# Shaping a nanobody against a Bacteroides DUF4248 protein

The target is a DUF4248 domain-containing protein from Bacteroides: MKTSNENEEEMEEREWVINGFKTFSAIAQEYFPEYSNADTASKRMRNEIELDKQLFDELKAAHYVHETTRLSPKQQQILFMTWGPEKIILR

The starting nanobody, numbered sequentially along its chain, is: QVQLVESVGGLVQPGDSLRLSCAASGPTSSNYPMAWFRQVPGKEREFVSHINAIGGTRYADSVEGRFTISRDSAKRTVYLQMNTLAPEDTAAYYCAAPTGGSFPTGLPERYGSWGQGTLVTVSS

Every structure and binding change here is a computational prediction, not an observation.

## The CDR3 face and the CDR2 edge

Does F103H, in CDR3, weaken or strengthen the binder's grip? It weakens the predicted grip. Phenylalanine rests against the target's aromatic Y31, F32 and W83. Histidine keeps F32 and W83 but loses Y31, and the binder's R58 gives up a hydrogen bond to the backbone of target Q54. A smaller, more polar ring probably covers this patch less well.

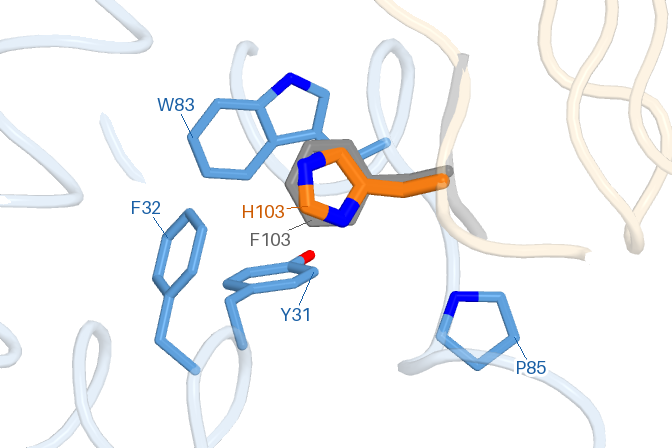
F103H beside target Y31, F32 and W83, with the old side chain in gray, the new one in orange and target residues in blue. Dashes in these pictures mark polar contacts in a single prediction; the description keeps to bonds found in a majority of the models.

Does binding survive R110I, further along CDR3? No, it is predicted to fall sharply. Arginine lies against target E48 and forms a salt bridge with it, despite the like charge of target R44 nearby. Isoleucine has neither the charge nor the reach for that pairing, a likely reason why the variant finds no reliable placement.

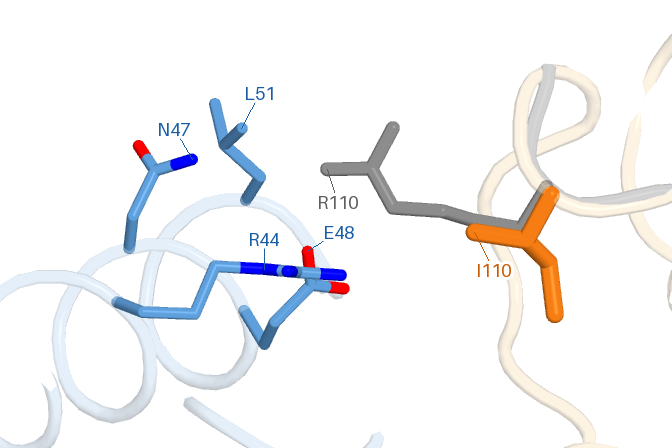
R110I laid onto the earlier pose, near target R44, E48 and L51.

Is N52F, in CDR2, a favourable change? The prediction is strongly unfavourable. Asparagine hydrogen-bonds to the backbone of target M81 and T82 while nestling against W83 and G84. Phenylalanine cannot make those bonds and needs more room, and the model cannot settle on a complex.

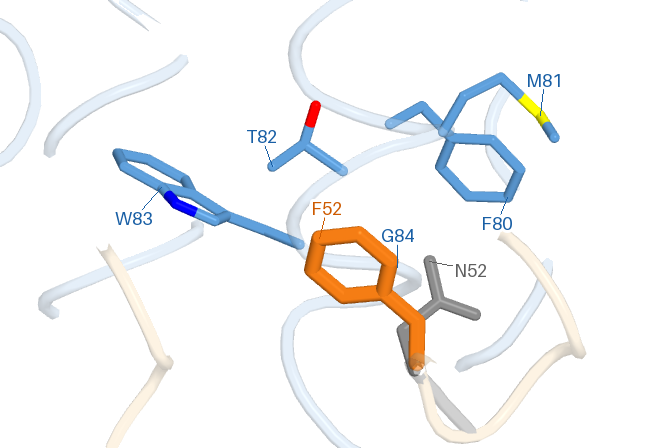
N52F laid onto the earlier pose, with target residues F80 through G84.

What does R58K, also in CDR2, do to the grip? It strengthens it in the model, and the variant becomes the current lead. Arginine forms a salt bridge with target E58, hydrogen-bonds to T82 and the Q54 backbone, and leans on L55. Lysine keeps just the salt bridge and some packing against T82. The shrinking contacts do not explain the gain, though they suggest the charge pairing matters more than arginine's hydrogen bonds.

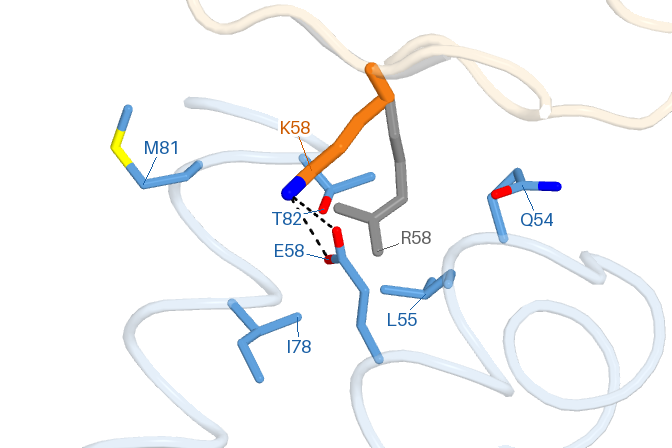
R58K among target Q54, L55, E58 and T82.

Does binding come through L107F, in CDR3, intact? No, predicted binding is far weaker than in the current lead. Leucine sits against target L51, a natural hydrophobic pairing. Phenylalanine meets E48 instead, and the whole binder shifts. Its framework F47 leaves target Q54, its I54 leaves target P85, and its K58 loses the salt bridge. The ring may be too bulky to fit without moving everything else.

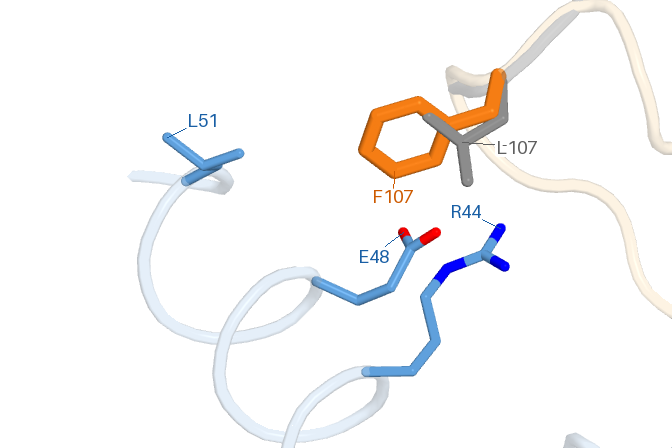
L107F near target R44, E48 and L51, with the old binder laid onto the new pose.

Is F103G a helpful replacement? No, it is computed to be very harmful. Glycine removes the ring that covers target Y31, F32 and W83, and no dependable binding arrangement emerges. The lost hydrophobic surface is the likely cause, perhaps along with a floppier CDR3.

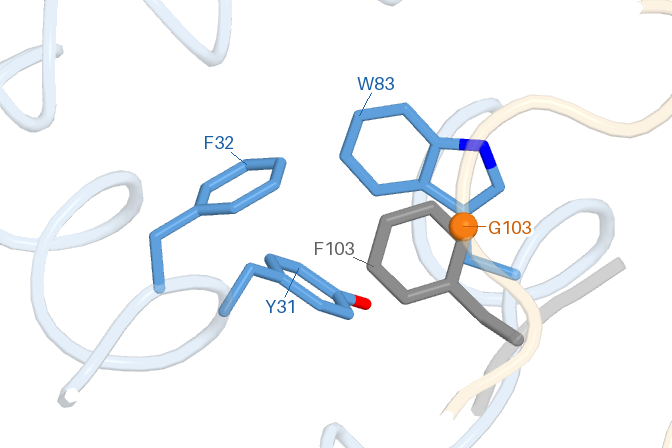
F103G laid onto the earlier pose, facing target Y31, F32 and W83.

## CDR2 and its neighbours along M81 to W83

Does G56A loosen or tighten the binder's hold? It tightens the predicted hold, and joins R58K in the current lead. The CDR2 glycine only grazes target M81, whereas alanine packs against it. One methyl group seems enough to close a small gap beside the methionine, and it may also steady the loop.

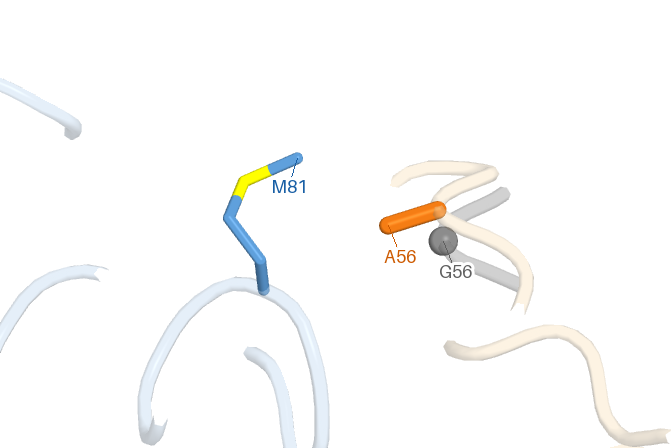
G56A next to target M81.

Does binding withstand P33T/H50Q, in CDR1 and CDR2? No, the model predicts a large loss. The binder's P33 has no lasting contact with the target, and its H50 merely brushes target T82, yet with threonine and glutamine there the complex becomes uncertain. Such faint contacts offer little explanation. Either original residue might support the shape of the loops, and the paired replacement cannot tell us which matters.

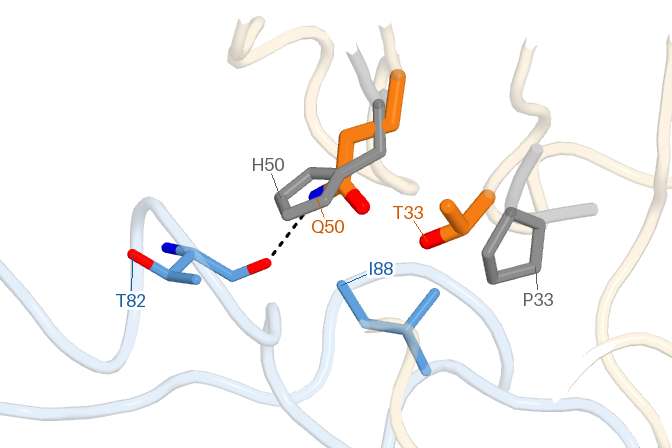
P33T/H50Q laid out with target T82 and I88.

Is F103H favourable now that the current lead carries K58 and A56? No, its predicted effect is strongly unfavourable, more so than before. Histidine stays on target W83 but leaves both Y31 and F32, hydrogen-bonding to D52 as the binder moves into a different pose. That polar contact appears to be a poor trade for the aromatic packing.

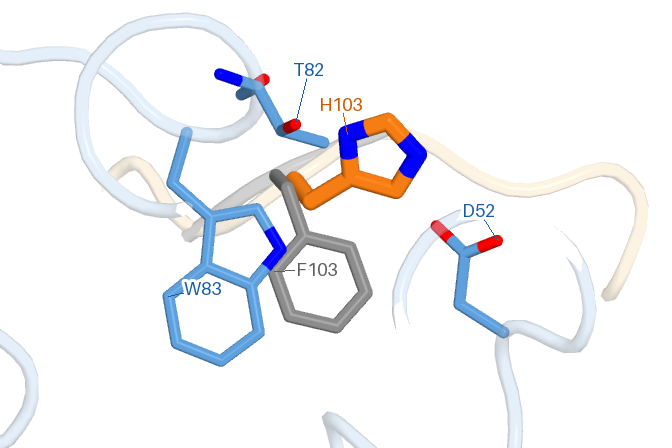
F103H near target D52, T82 and W83, with the old binder laid onto the new pose.

How does N52L affect the grip? It greatly weakens the modelled grip. In the current lead, the asparagine hydrogen-bonds to the backbone of target F80, M81 and T82 and touches W83. Leucine is close to it in size, yet gives no trustworthy pose. Taken with N52F, this suggests that the position needs its polar amide, and that bulk alone is not the problem.

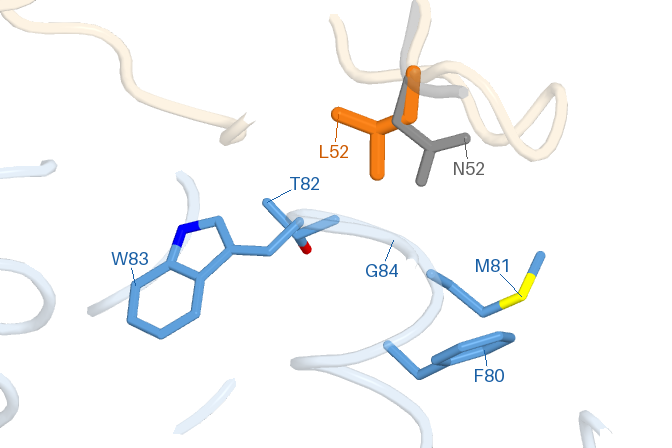
N52L laid onto the earlier pose, alongside target residues F80 through G84.

## CDR3, CDR1 and the surface around E86

Does binding hold up under S102R/P104T, on either side of the binder's F103? Yes, and it is predicted to improve, so both replacements enter the current lead. Serine 102 makes no stable contact. Arginine there forms salt bridges with target E34 and E86, hydrogen-bonds to the backbone of Y31 and lies along K87, its long, positive side chain well matched to the acidic surroundings.

Proline 104 simply rests on target W83. Threonine hydrogen-bonds to the T82 backbone and pairs its own main chain with that of W83, perhaps helped by having the backbone NH that proline lacks. Elsewhere, the binder's Y32 and P33 settle onto target I88 as its A53 leaves it, and its H50 closes onto target T82. Both replacements add plausible contacts, so neither can claim the gain alone.

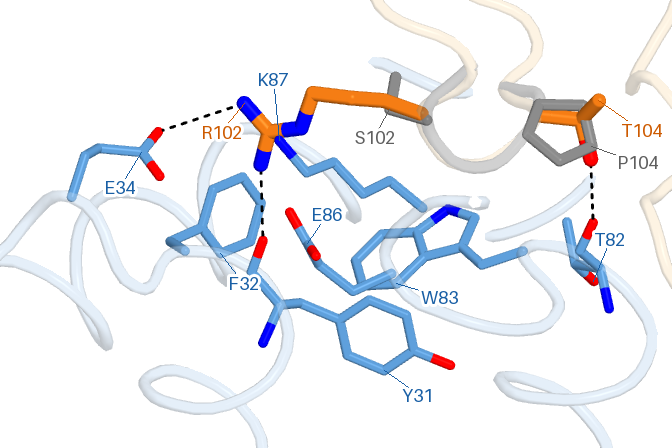
S102R/P104T with target Y31, E34, T82, W83, E86 and K87, the old binder laid onto the new pose.

Is S30D/R102K, in CDR1 and CDR3, good for binding? No, it is predicted to be much worse than the current lead. Neither serine nor aspartate at binder position 30 holds a contact with the target. Lysine 102 keeps the positive charge but loses arginine's links to target Y31, E34, E86 and K87, and only skims I88.

Main-chain hydrogen bonds also vanish, from binder G101 to target I88, F103 to E86, and framework D61 to Q54, although binder T105 gains a bond to target D52. Arginine's broad, branched tip may bridge this site in a way lysine cannot, but S30D could share the blame.

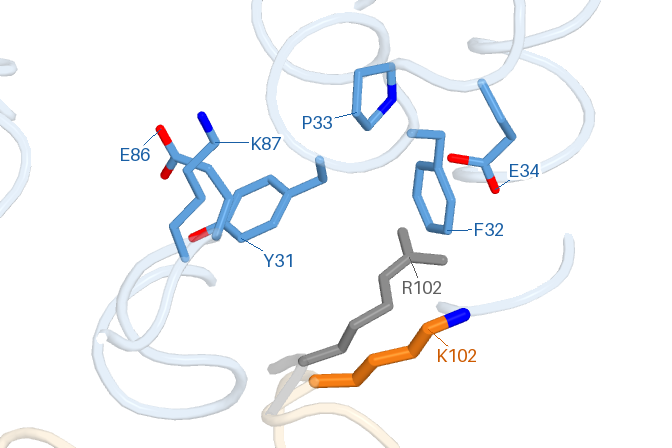
R102K, from the S30D/R102K variant, near target Y31, E34, E86 and K87.

Does L107K strengthen or weaken the grip? It weakens it severely in the prediction. Leucine by now fits against target E48, L51 and D52. Those acidic residues might seem to invite a lysine, but the variant has no convincing docked position. Together with L107F, this points to a spot that prefers a compact hydrophobic side chain against L51.

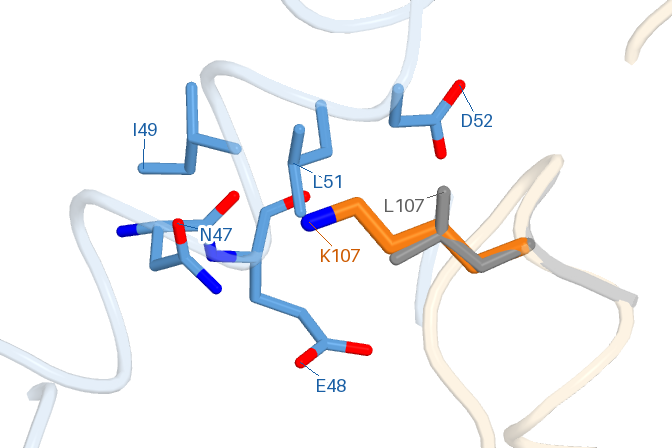
L107K laid onto the earlier pose, beside target E48, L51 and D52.

Does binding survive S30V on its own? Not intact, as the model predicts it weakens. Neither serine nor valine stays in touch with the target, so direct contacts do not explain the result. Further away, the binder's R102 loses its salt bridge to target E86, its G101 and D61 lose their main-chain bonds, and its T105 picks up target D52. Much of this repeats S30D/R102K, hinting that serine 30 helps position the loops indirectly.

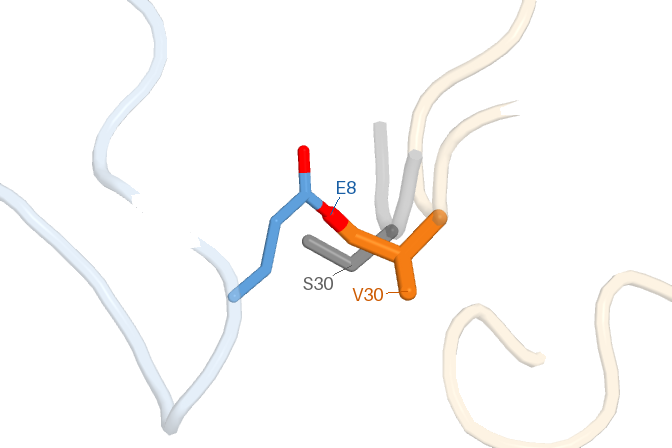
S30V shown with target E8.

## The patch formed by Y31, F32 and W83

Is F103R a favourable replacement? No, it is predicted to be unfavourable. In the current lead, phenylalanine contacts target E48 and E86 as well as the aromatic patch, and its main chain bonds to that of E86. Arginine still lies across Y31, F32 and W83 and adds a hydrogen bond to the Y31 backbone, but it loses E48 and E86 and brings its charge close to target R44.

The binder's G101 and D61 also lose their main-chain bonds, while its A53 regains target I88. Arginine's flat tip may partly imitate a ring, at the likely cost of repulsion from R44.

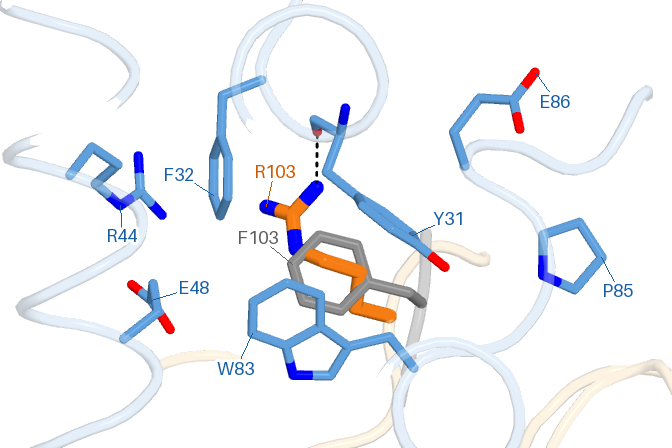
F103R among target Y31, F32, R44, W83 and E86.

What does the opposite charge, F103D, do to the grip? The computed grip becomes far weaker, and the binder's placement is left unresolved. Aspartate is too short to cover the aromatic rings that phenylalanine contacts. It would also put a negative charge near target E48 and E86, which probably compounds the loss.

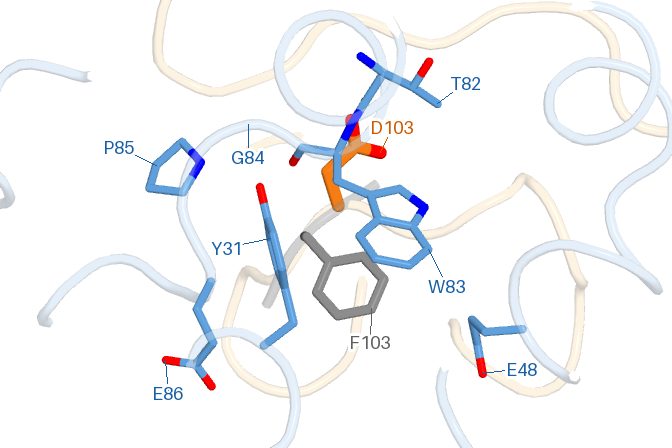
F103D laid onto the earlier pose, near target Y31, E48, W83 and E86.

Does binding tolerate F103V? No, a steep drop is predicted, with no credible pose. Valine is hydrophobic, but it is short and branches right beside the backbone. It probably cannot span target Y31, F32 and W83 as the ring does.

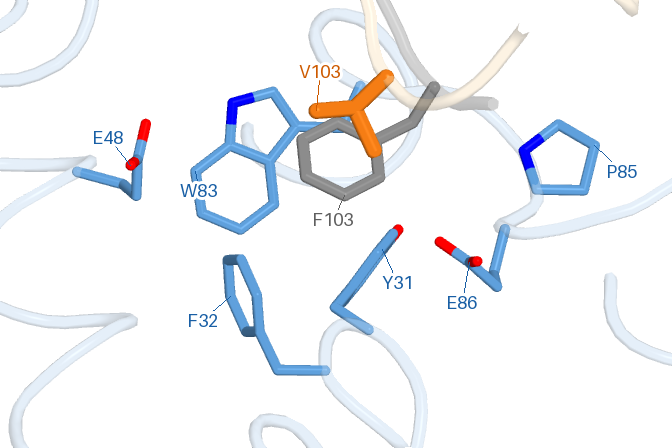
F103V with target Y31, F32, W83 and E86.

Is the longer leucine of F103L a change for the better? No, predicted binding is much weaker. Leucine does reach target Y31, F32 and W83, but it drops the contacts with E48 and E86, including the main-chain bond. The binder's Y32 also lifts off target I88 and L90, and its P33 leaves I88. Touching the patch seems insufficient, and phenylalanine's broad, flat shape may be what keeps the neighbouring loops seated.

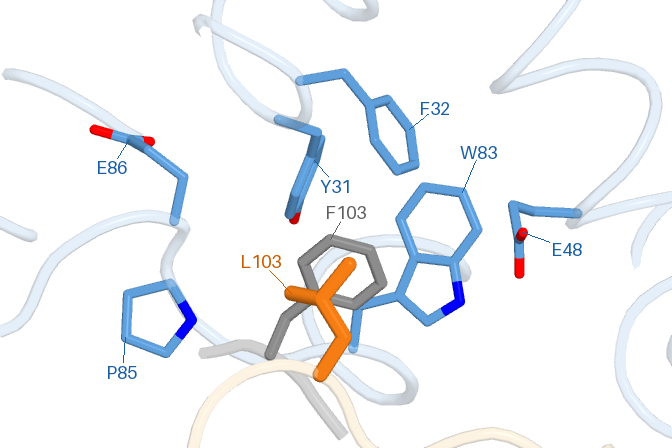
F103L against target Y31, F32 and W83, with E48 and E86 also drawn.

## What this target wants

The best design carries G56A/R58K/S102R/P104T and is predicted to bind far better than the starting nanobody: QVQLVESVGGLVQPGDSLRLSCAASGPTSSNYPMAWFRQVPGKEREFVSHINAIGATKYADSVEGRFTISRDSAKRTVYLQMNTLAPEDTAAYYCAAPTGGRFTTGLPERYGSWGQGTLVTVSS

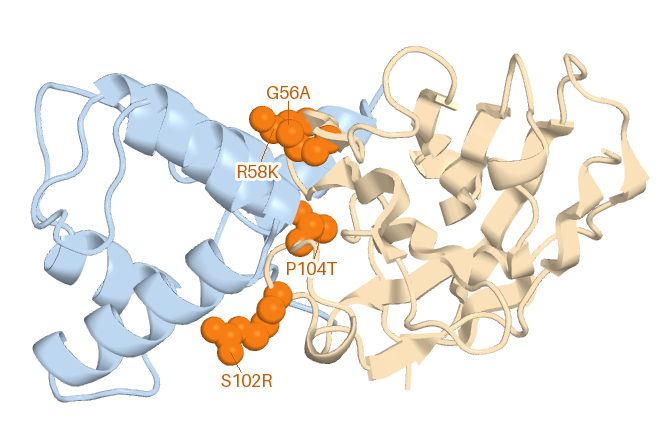
The whole final complex, with the target in pale blue, the binder in pale orange and the side chains that differ from the start as orange spheres.

The predictions favour a CDR3 anchored by phenylalanine at 103 on the target's Y31, F32 and W83. They favour arginine at 102 together with threonine at 104, the first reaching target E34 and E86 and the second bonding to the backbone of T82 and W83. Further along, they prefer leucine at 107 against target L51 and arginine at 110 paired with target E48.

In CDR2, the model favours asparagine at 52 for bonding to the target backbone around M81, a small alanine at 56 against that methionine, and lysine at 58 opposite target E58. In CDR1, the binder's Y32 and P33 cover target I88, and serine seems worth keeping at 30 even without a direct contact.

The predictions argue against smaller, polar or charged side chains at 103, hydrophobic ones at 52, bulk or positive charge at 107, and losing the charge at 110. They also disfavour P33T/H50Q and S30D/R102K, though only as pairs. Beyond having the right charge or hydrophobicity, each side chain appears to need a shape that leaves the surrounding contacts in place.